User: How can a small protein grip a site that combines exposed strand backbone, charged side chains and a partly hydrophobic helix? The target is a lipoyl-binding domain-containing protein from the Terrabacteria group, and the binder is a 67-residue minibinder.

Target sequence: MFRVKVGYLYNEAGVWVAYDPAHGTARVGLTDFRQQASGDVAFVDLPAVGTQVAAGGDLVNIETIKVDLTVPAPFGGEVVAVNKGLDETPELINQAPYGDGWLVELKPEQWPAEGLLDAPAYLAVMQAQAEAEAAQ

Starting binder: SLHRRVLAQRLEPIEMSNGTIWISVIVEVRFRANGKIDTELFLKVFQDEAEARRFEAEFLAEVAREQ

Modelled complex:
Amino acid sequence: MFRVKVGYLYNEAGVWVAYDPAHGTARVGLTDFRQQASGDVAFVDLPAVGTQVAAGGDLVNIETIKVDLTVPAPFGGEVVAVNKGLDETPELINQAPYGDGWLVELKPEQWPAEGLLDAPAYLAVMQAQAEAEAAQ
Amino acid sequence: SLHRRVLAQRLEPIEMSNGTIWISVIVEVRFRANGKIDTELFLKVFQDEAEARRFEAEFLAEVAREQ
Repeated sequence: MFRVKVGYLYNEAGVWVAYDPAHGTARVGLTDFRQQASGDVAFVDLPAVGTQVAAGGDLVNIETIKVDLTVPAPFGGEVVAVNKGLDETPELINQAPYGDGWLVELKPEQWPAEGLLDAPAYLAVMQAQAEAEAAQ
Repeated sequence: SLHRRVLAQRLEPIEMSNGTIWISVIVEVRFRANGKIDTELFLKVFQDEAEARRFEAEFLAEVAREQ
């Protein structure tokens, strides 16, 4: 069973975006679907605060028991915070992907960012990807 | 005292690449807790329509019992 949080935005890589208009920043993380597909997280390599990223650029490296993966930046911007709780408790990505499992906070170069999906549109992406997994 | 309400539910057929038909159960749930309101979409896929309908019925019954 996969969950999608209404009110968040998404890309097709399974990165969610929670924009805070009061601060002009957004938290980002892996979706419930993406973390289930990736397996149990063993290690997270978070970027330094102040790092500039381009849309689609490497943002976070994650090691799981199944694969190593690179999380792409959902938009261009600056890293303004990281979830240091993941240093000791990387399984928060699996246990609470939309909450305490957040990865970084970005200040976007431009907002709204282009190409982000709402929850219903991302659910359609998940259905197509779930078909590919069921072929095992 | 988490208060949940089902806003909508549906079953959608999915044709798999091998030609078999699977059933998606999609449920939209509103959560109310501690003065906050959230909404989530739940997706579960089944190979069998009877299983999908049992899951849907059990989910709705569980939510109904919480209030």

Reply: It has to satisfy polar groups while burying nonpolar ones. The starting binder pairs its third strand with the target's N-terminal strand and lays its sheet against the target's C-terminal helix. All structures and binding outcomes here come from computation, with none measured experimentally.

User: Binder Met16 rests against target Glu131. What does M16A do?

Reply: It is predicted to be neutral. Alanine hardly reaches Glu131, but binder Trp22 now contacts that residue, perhaps compensating. The starting design stays.

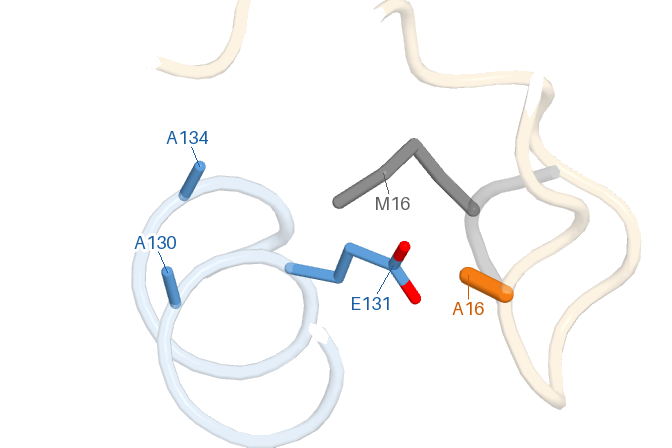
M16A near target Ala130, Glu131 and Ala134, with the old side chain gray, the new one orange and target residues blue. The close-ups each come from a single predicted structure, whose polar contacts are dashed; the text goes by what most predictions agree on, which may be fewer bonds.

User: What about I14R with D38E? Binder Ile14 has no stable target contact, and Asp38 forms a salt bridge with target Lys5.

Reply: Predicted affinity rises, making this the best design so far. Arg14, on the first strand, forms a salt bridge with target Glu131, while Glu38 keeps the one to Lys5. The added charge pair is a plausible cause, though neither replacement is tested alone.

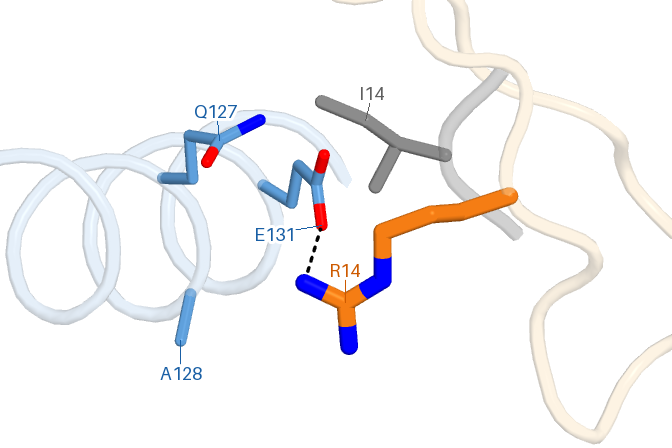
I14R beside target Gln127, Ala128 and Glu131.

User: On the binder's second strand, Trp22 leans on target Ala134. How does W22V fare?

Reply: It is predicted to boost binding greatly and is carried forward. Valine sits against target Glu131 and Ala135, binder Met16 gains target Ala132 and Ala135, and binder Asn18 hydrogen-bonds to the Ala135 backbone. Removing the bulky ring probably lets the sheet settle against the helix's end.

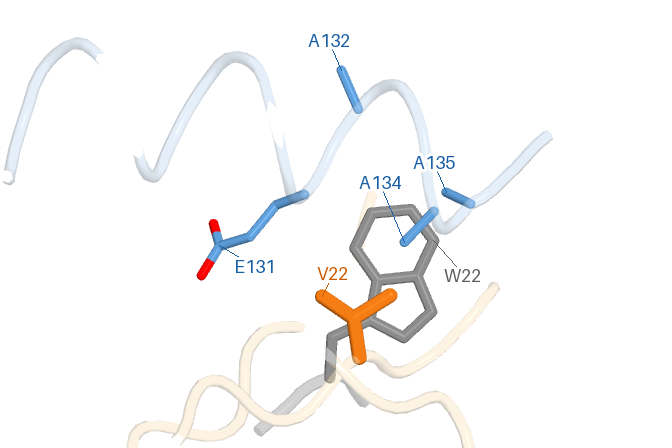
W22V with target Glu131, Ala132, Ala134 and Ala135.

User: And R10L with E40W? Binder Arg10 grazes target Leu123, and Glu40 pairs with target Arg3.

Reply: This candidate is predicted to be deleterious and is dropped. Leu10 makes no lasting contact. Trp40 spreads over target Arg3, Val4, Lys5 and Tyr98, but the salt bridges to Arg3 and Lys5 disappear, as does binder Glu12's hydrogen bond to target Gln127. The added packing may not repay those losses.

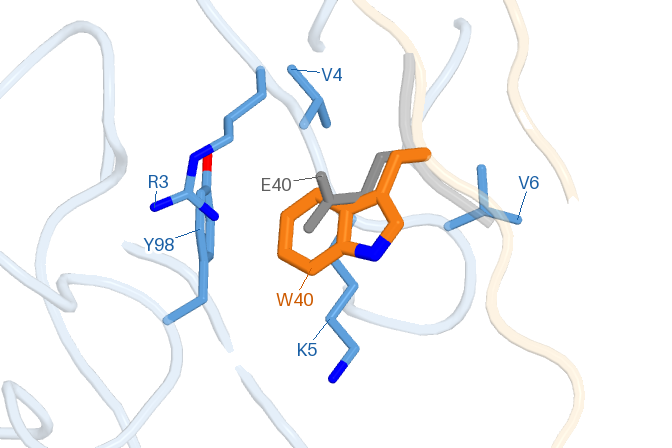
E40W among target Arg3, Val4, Lys5, Val6 and Tyr98.

User: Binder loop residue Asn18 bonds to target Ala135, and Phe59, on the binder's helix, touches target Met1. What follows from N18W plus F59M?

Reply: Predicted affinity falls sharply, so neither is kept. Trp18 loses the backbone hydrogen bond, and Met59 only brushes Met1. Both ends of the interface seem to loosen, and either replacement could be responsible.

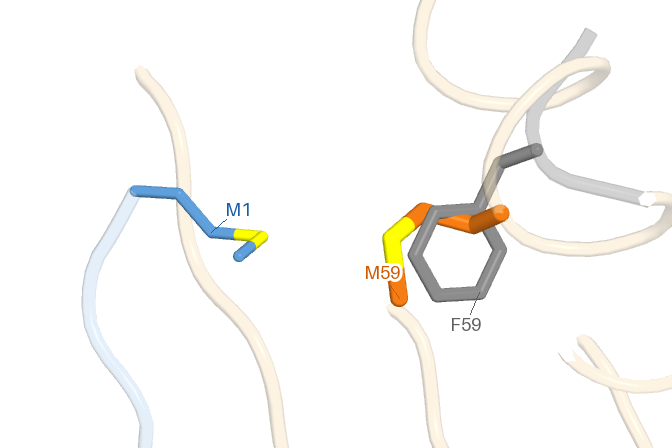
F59M beside target Met1.

User: Binder Ser24 now touches target Gln127 and hydrogen-bonds to Glu131. Does S24T matter?

Reply: It is predicted to be tolerated, without enough benefit to be adopted. Threonine keeps both interactions, presumably because it retains the hydroxyl.

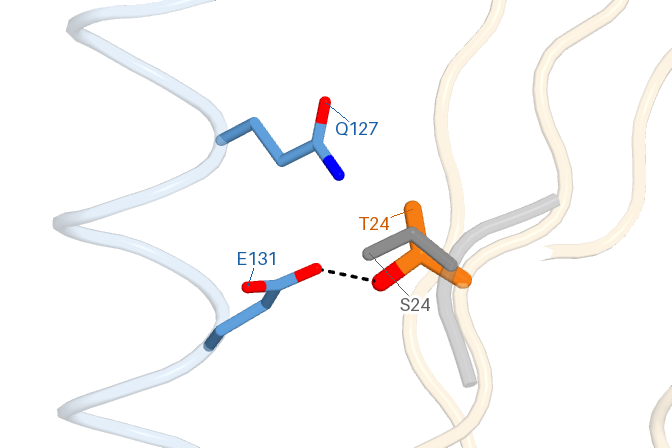
S24T with target Gln127 and Glu131.

User: What happens with R14Y, at the binder's salt bridge to target Glu131?

Reply: It is predicted to be severely damaging, and Arg14 stays. Tyrosine contacts and hydrogen-bonds to Glu131, but the charge pair is gone, along with binder Glu12's bond to target Gln127. A neutral donor appears to be a poor substitute for a positive charge here.

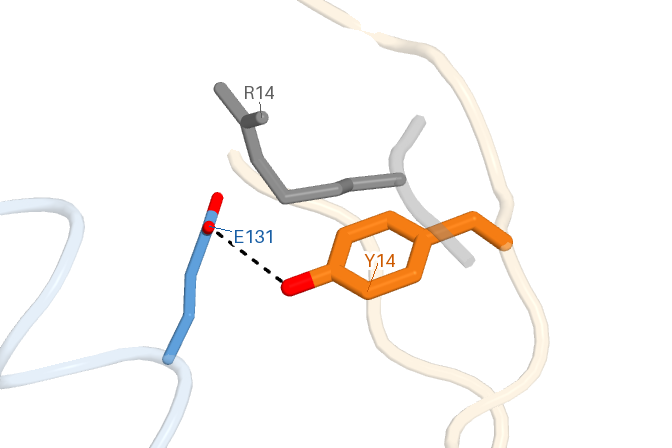
R14Y beside target Glu131.

User: Binder Thr39 lies against target Val6, their backbones hydrogen-bonded. What about T39L?

Reply: It is predicted to diminish binding greatly and is set aside. Leucine keeps the same contacts, so they don't explain the result. Possibly the beta-branched threonine holds the strand's shape better.

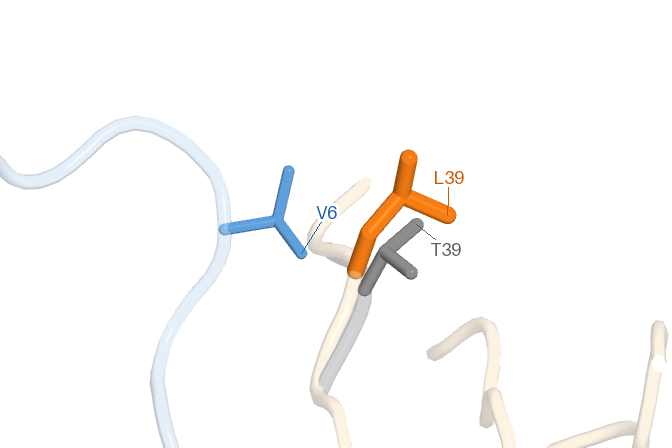
T39L beside target Val6.

User: Farther along that strand, binder Val45 meets target Ala130, Glu131 and Ala134. How does V45F compare?

Reply: Predicted affinity falls steeply, so valine remains. The ring contacts target Phe2, Gln127 and Ala130, while binder Met16 and Asn18 lose their hold on the helix's end. Its bulk likely wedges the surfaces apart.

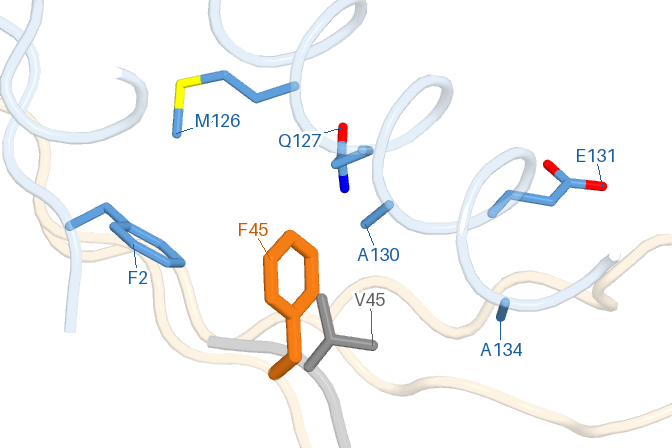
V45F among target Phe2, Met126, Gln127, Ala130, Glu131 and Ala134.

User: What does F59V do, given binder Phe59's contact with target Met1?

Reply: It is predicted to be deleterious and is not kept. Valine has no steady contact with the target, probably because it is too short to reach the methionine.

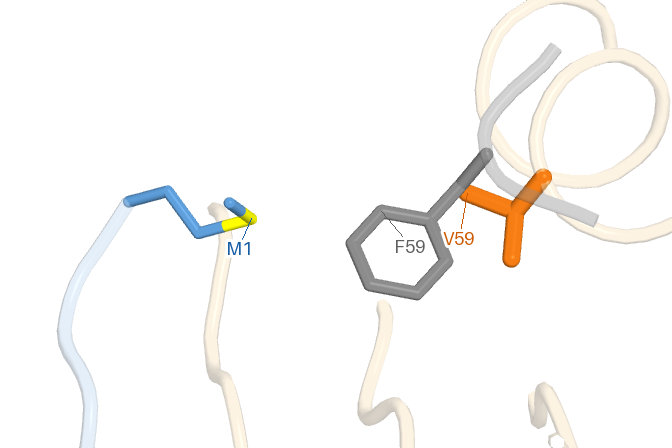
F59V with target Met1.

User: Binder Glu38 forms a salt bridge with target Lys5. And E38Y?

Reply: This candidate is predicted to be neutral, leaving Glu38 in place. Tyrosine only skims Lys5, which suggests that this salt bridge contributes little.

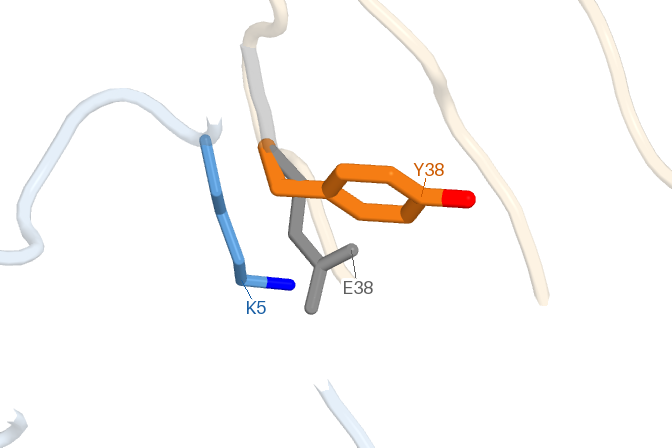
E38Y beside target Lys5.

User: Phe55, on the binder's helix, also touches target Met1. What comes of F55N?

Reply: It is predicted to diminish binding, so Phe55 stays. Asparagine makes no stable target contact, and binder Lys44 loses Met1, although binder Glu62 gains it. A small polar side chain probably cannot shelter the methionine as the ring does.

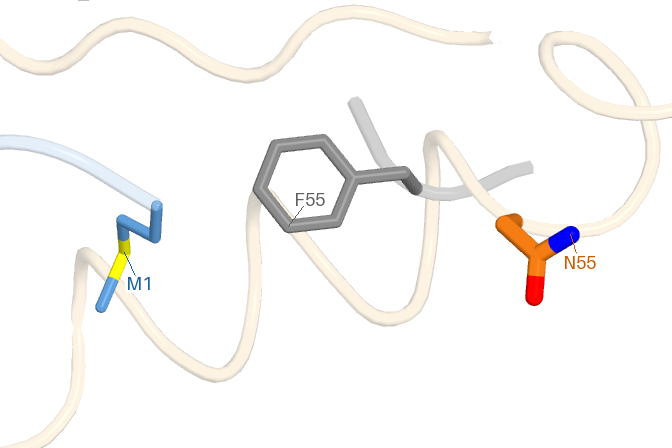
F55N with target Met1.

User: On the pairing strand, binder Phe42 lies against target Met1 and Arg3. What about F42I?

Reply: It is predicted to be advantageous and joins the best design so far. Isoleucine keeps only Met1, while binder Glu40 now packs against Arg3. Beta branching may favor the strand, and the smaller side chain may leave room for that charge pair.

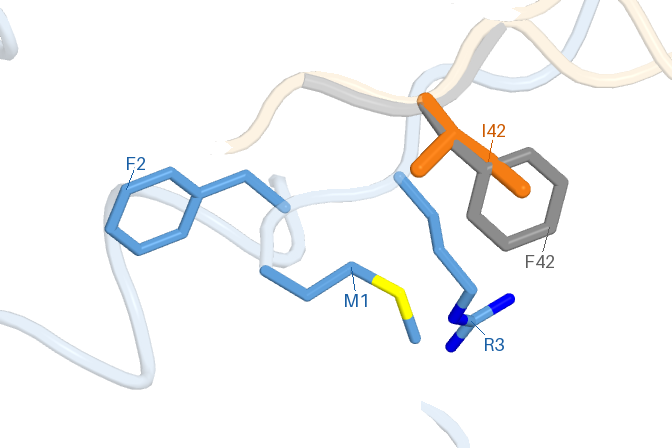
F42I beside target Met1, Phe2 and Arg3.

User: Returning to binder Phe55 and its contact with target Met1, what does F55I do?

Reply: It is predicted to be strongly deleterious and is dropped. Isoleucine, like asparagine, loses Met1. Hydrophobicity alone therefore seems insufficient, and the ring's reach or flat face probably matters.

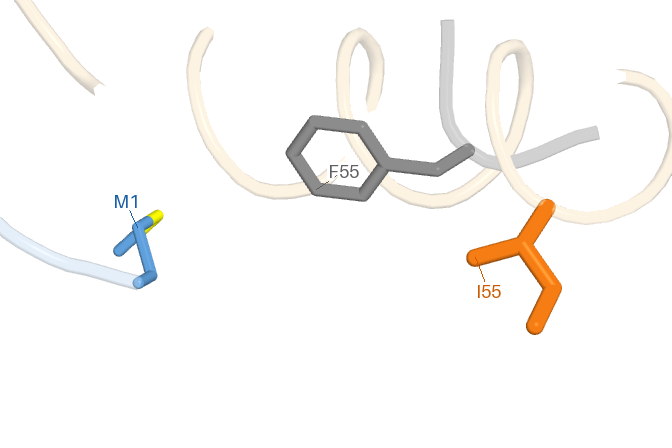
F55I with target Met1.

User: Binder Asn18 now just grazes target Ala135, while Val22 contacts target Glu131 and Ala135. How does N18E with V22L fare?

Reply: The pair is predicted to be highly damaging, and neither is kept. Glu18 scarcely reaches target Ala135 and Gln136, and Leu22 has no steady contact. The binder shifts, taking its Met16 off target Ala132 and Ala135 and bringing its Arg4 near the like-charged target Arg3. Leucine may fit poorly where valine sits, but the two effects cannot be separated.

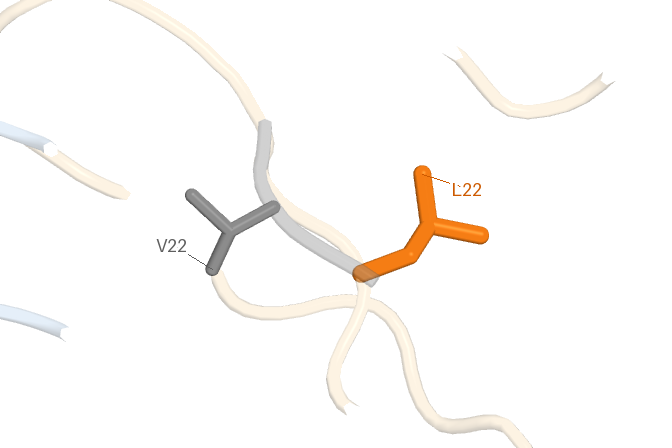
V22L, with the earlier binder superimposed on the new pose and no target residue drawn.

User: Binder Glu40 both packs against target Arg3 and pairs with its charge. What does E40Q change?

Reply: Predicted affinity holds about level, and Glu40 stays. Glutamine keeps the packing without the salt bridge, so the charge itself appears dispensable.

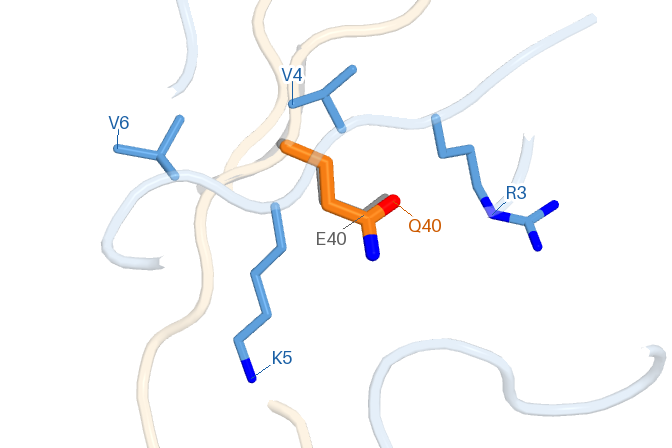
E40Q near target Arg3, Val4, Lys5 and Val6.

User: Which design ranks highest overall?

Reply: The one carrying I14R, W22V, D38E and F42I. Its predicted binding is far better than the starting binder's, and its interface is modelled with confidence.

Final binder: SLHRRVLAQRLEPREMSNGTIVISVIVEVRFRANGKIETELILKVFQDEAEARRFEAEFLAEVAREQ

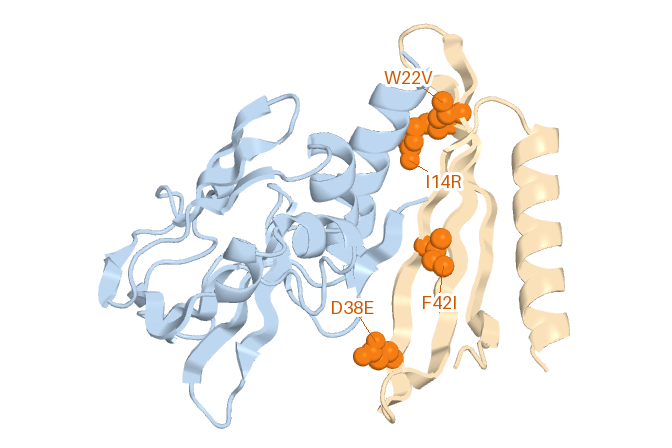
The whole final complex, with the target pale blue, the binder pale orange and side chains that differ from the start as orange spheres.

User: What does this target want from a binder?

Reply: The predictions favor an extended sheet, with binder Thr39, Leu41 and Leu43 bonding to the backbones of target Val6, Val4 and Phe2. Along that binder strand, threonine is preferred to leucine at 39, and isoleucine to phenylalanine at 42. Target Met1 appears best covered by aromatic rings at binder positions 55 and 59.

Against the target's helix, they favor compact valines at binder positions 22 and 45, and a positive Arg14 facing target Glu131. Serine or threonine at binder position 24 supplies a hydroxyl to that same glutamate, while binder Glu12 hydrogen-bonds to target Gln127. The acidic binder residues at 38 and 40 look more forgiving, since either charge can go individually at little predicted cost.

The predictions argue against bulky rings at binder positions 22 and 45, losing the positive charge at 14, and shortening the aromatic side chains that reach from the binder's helix to target Met1.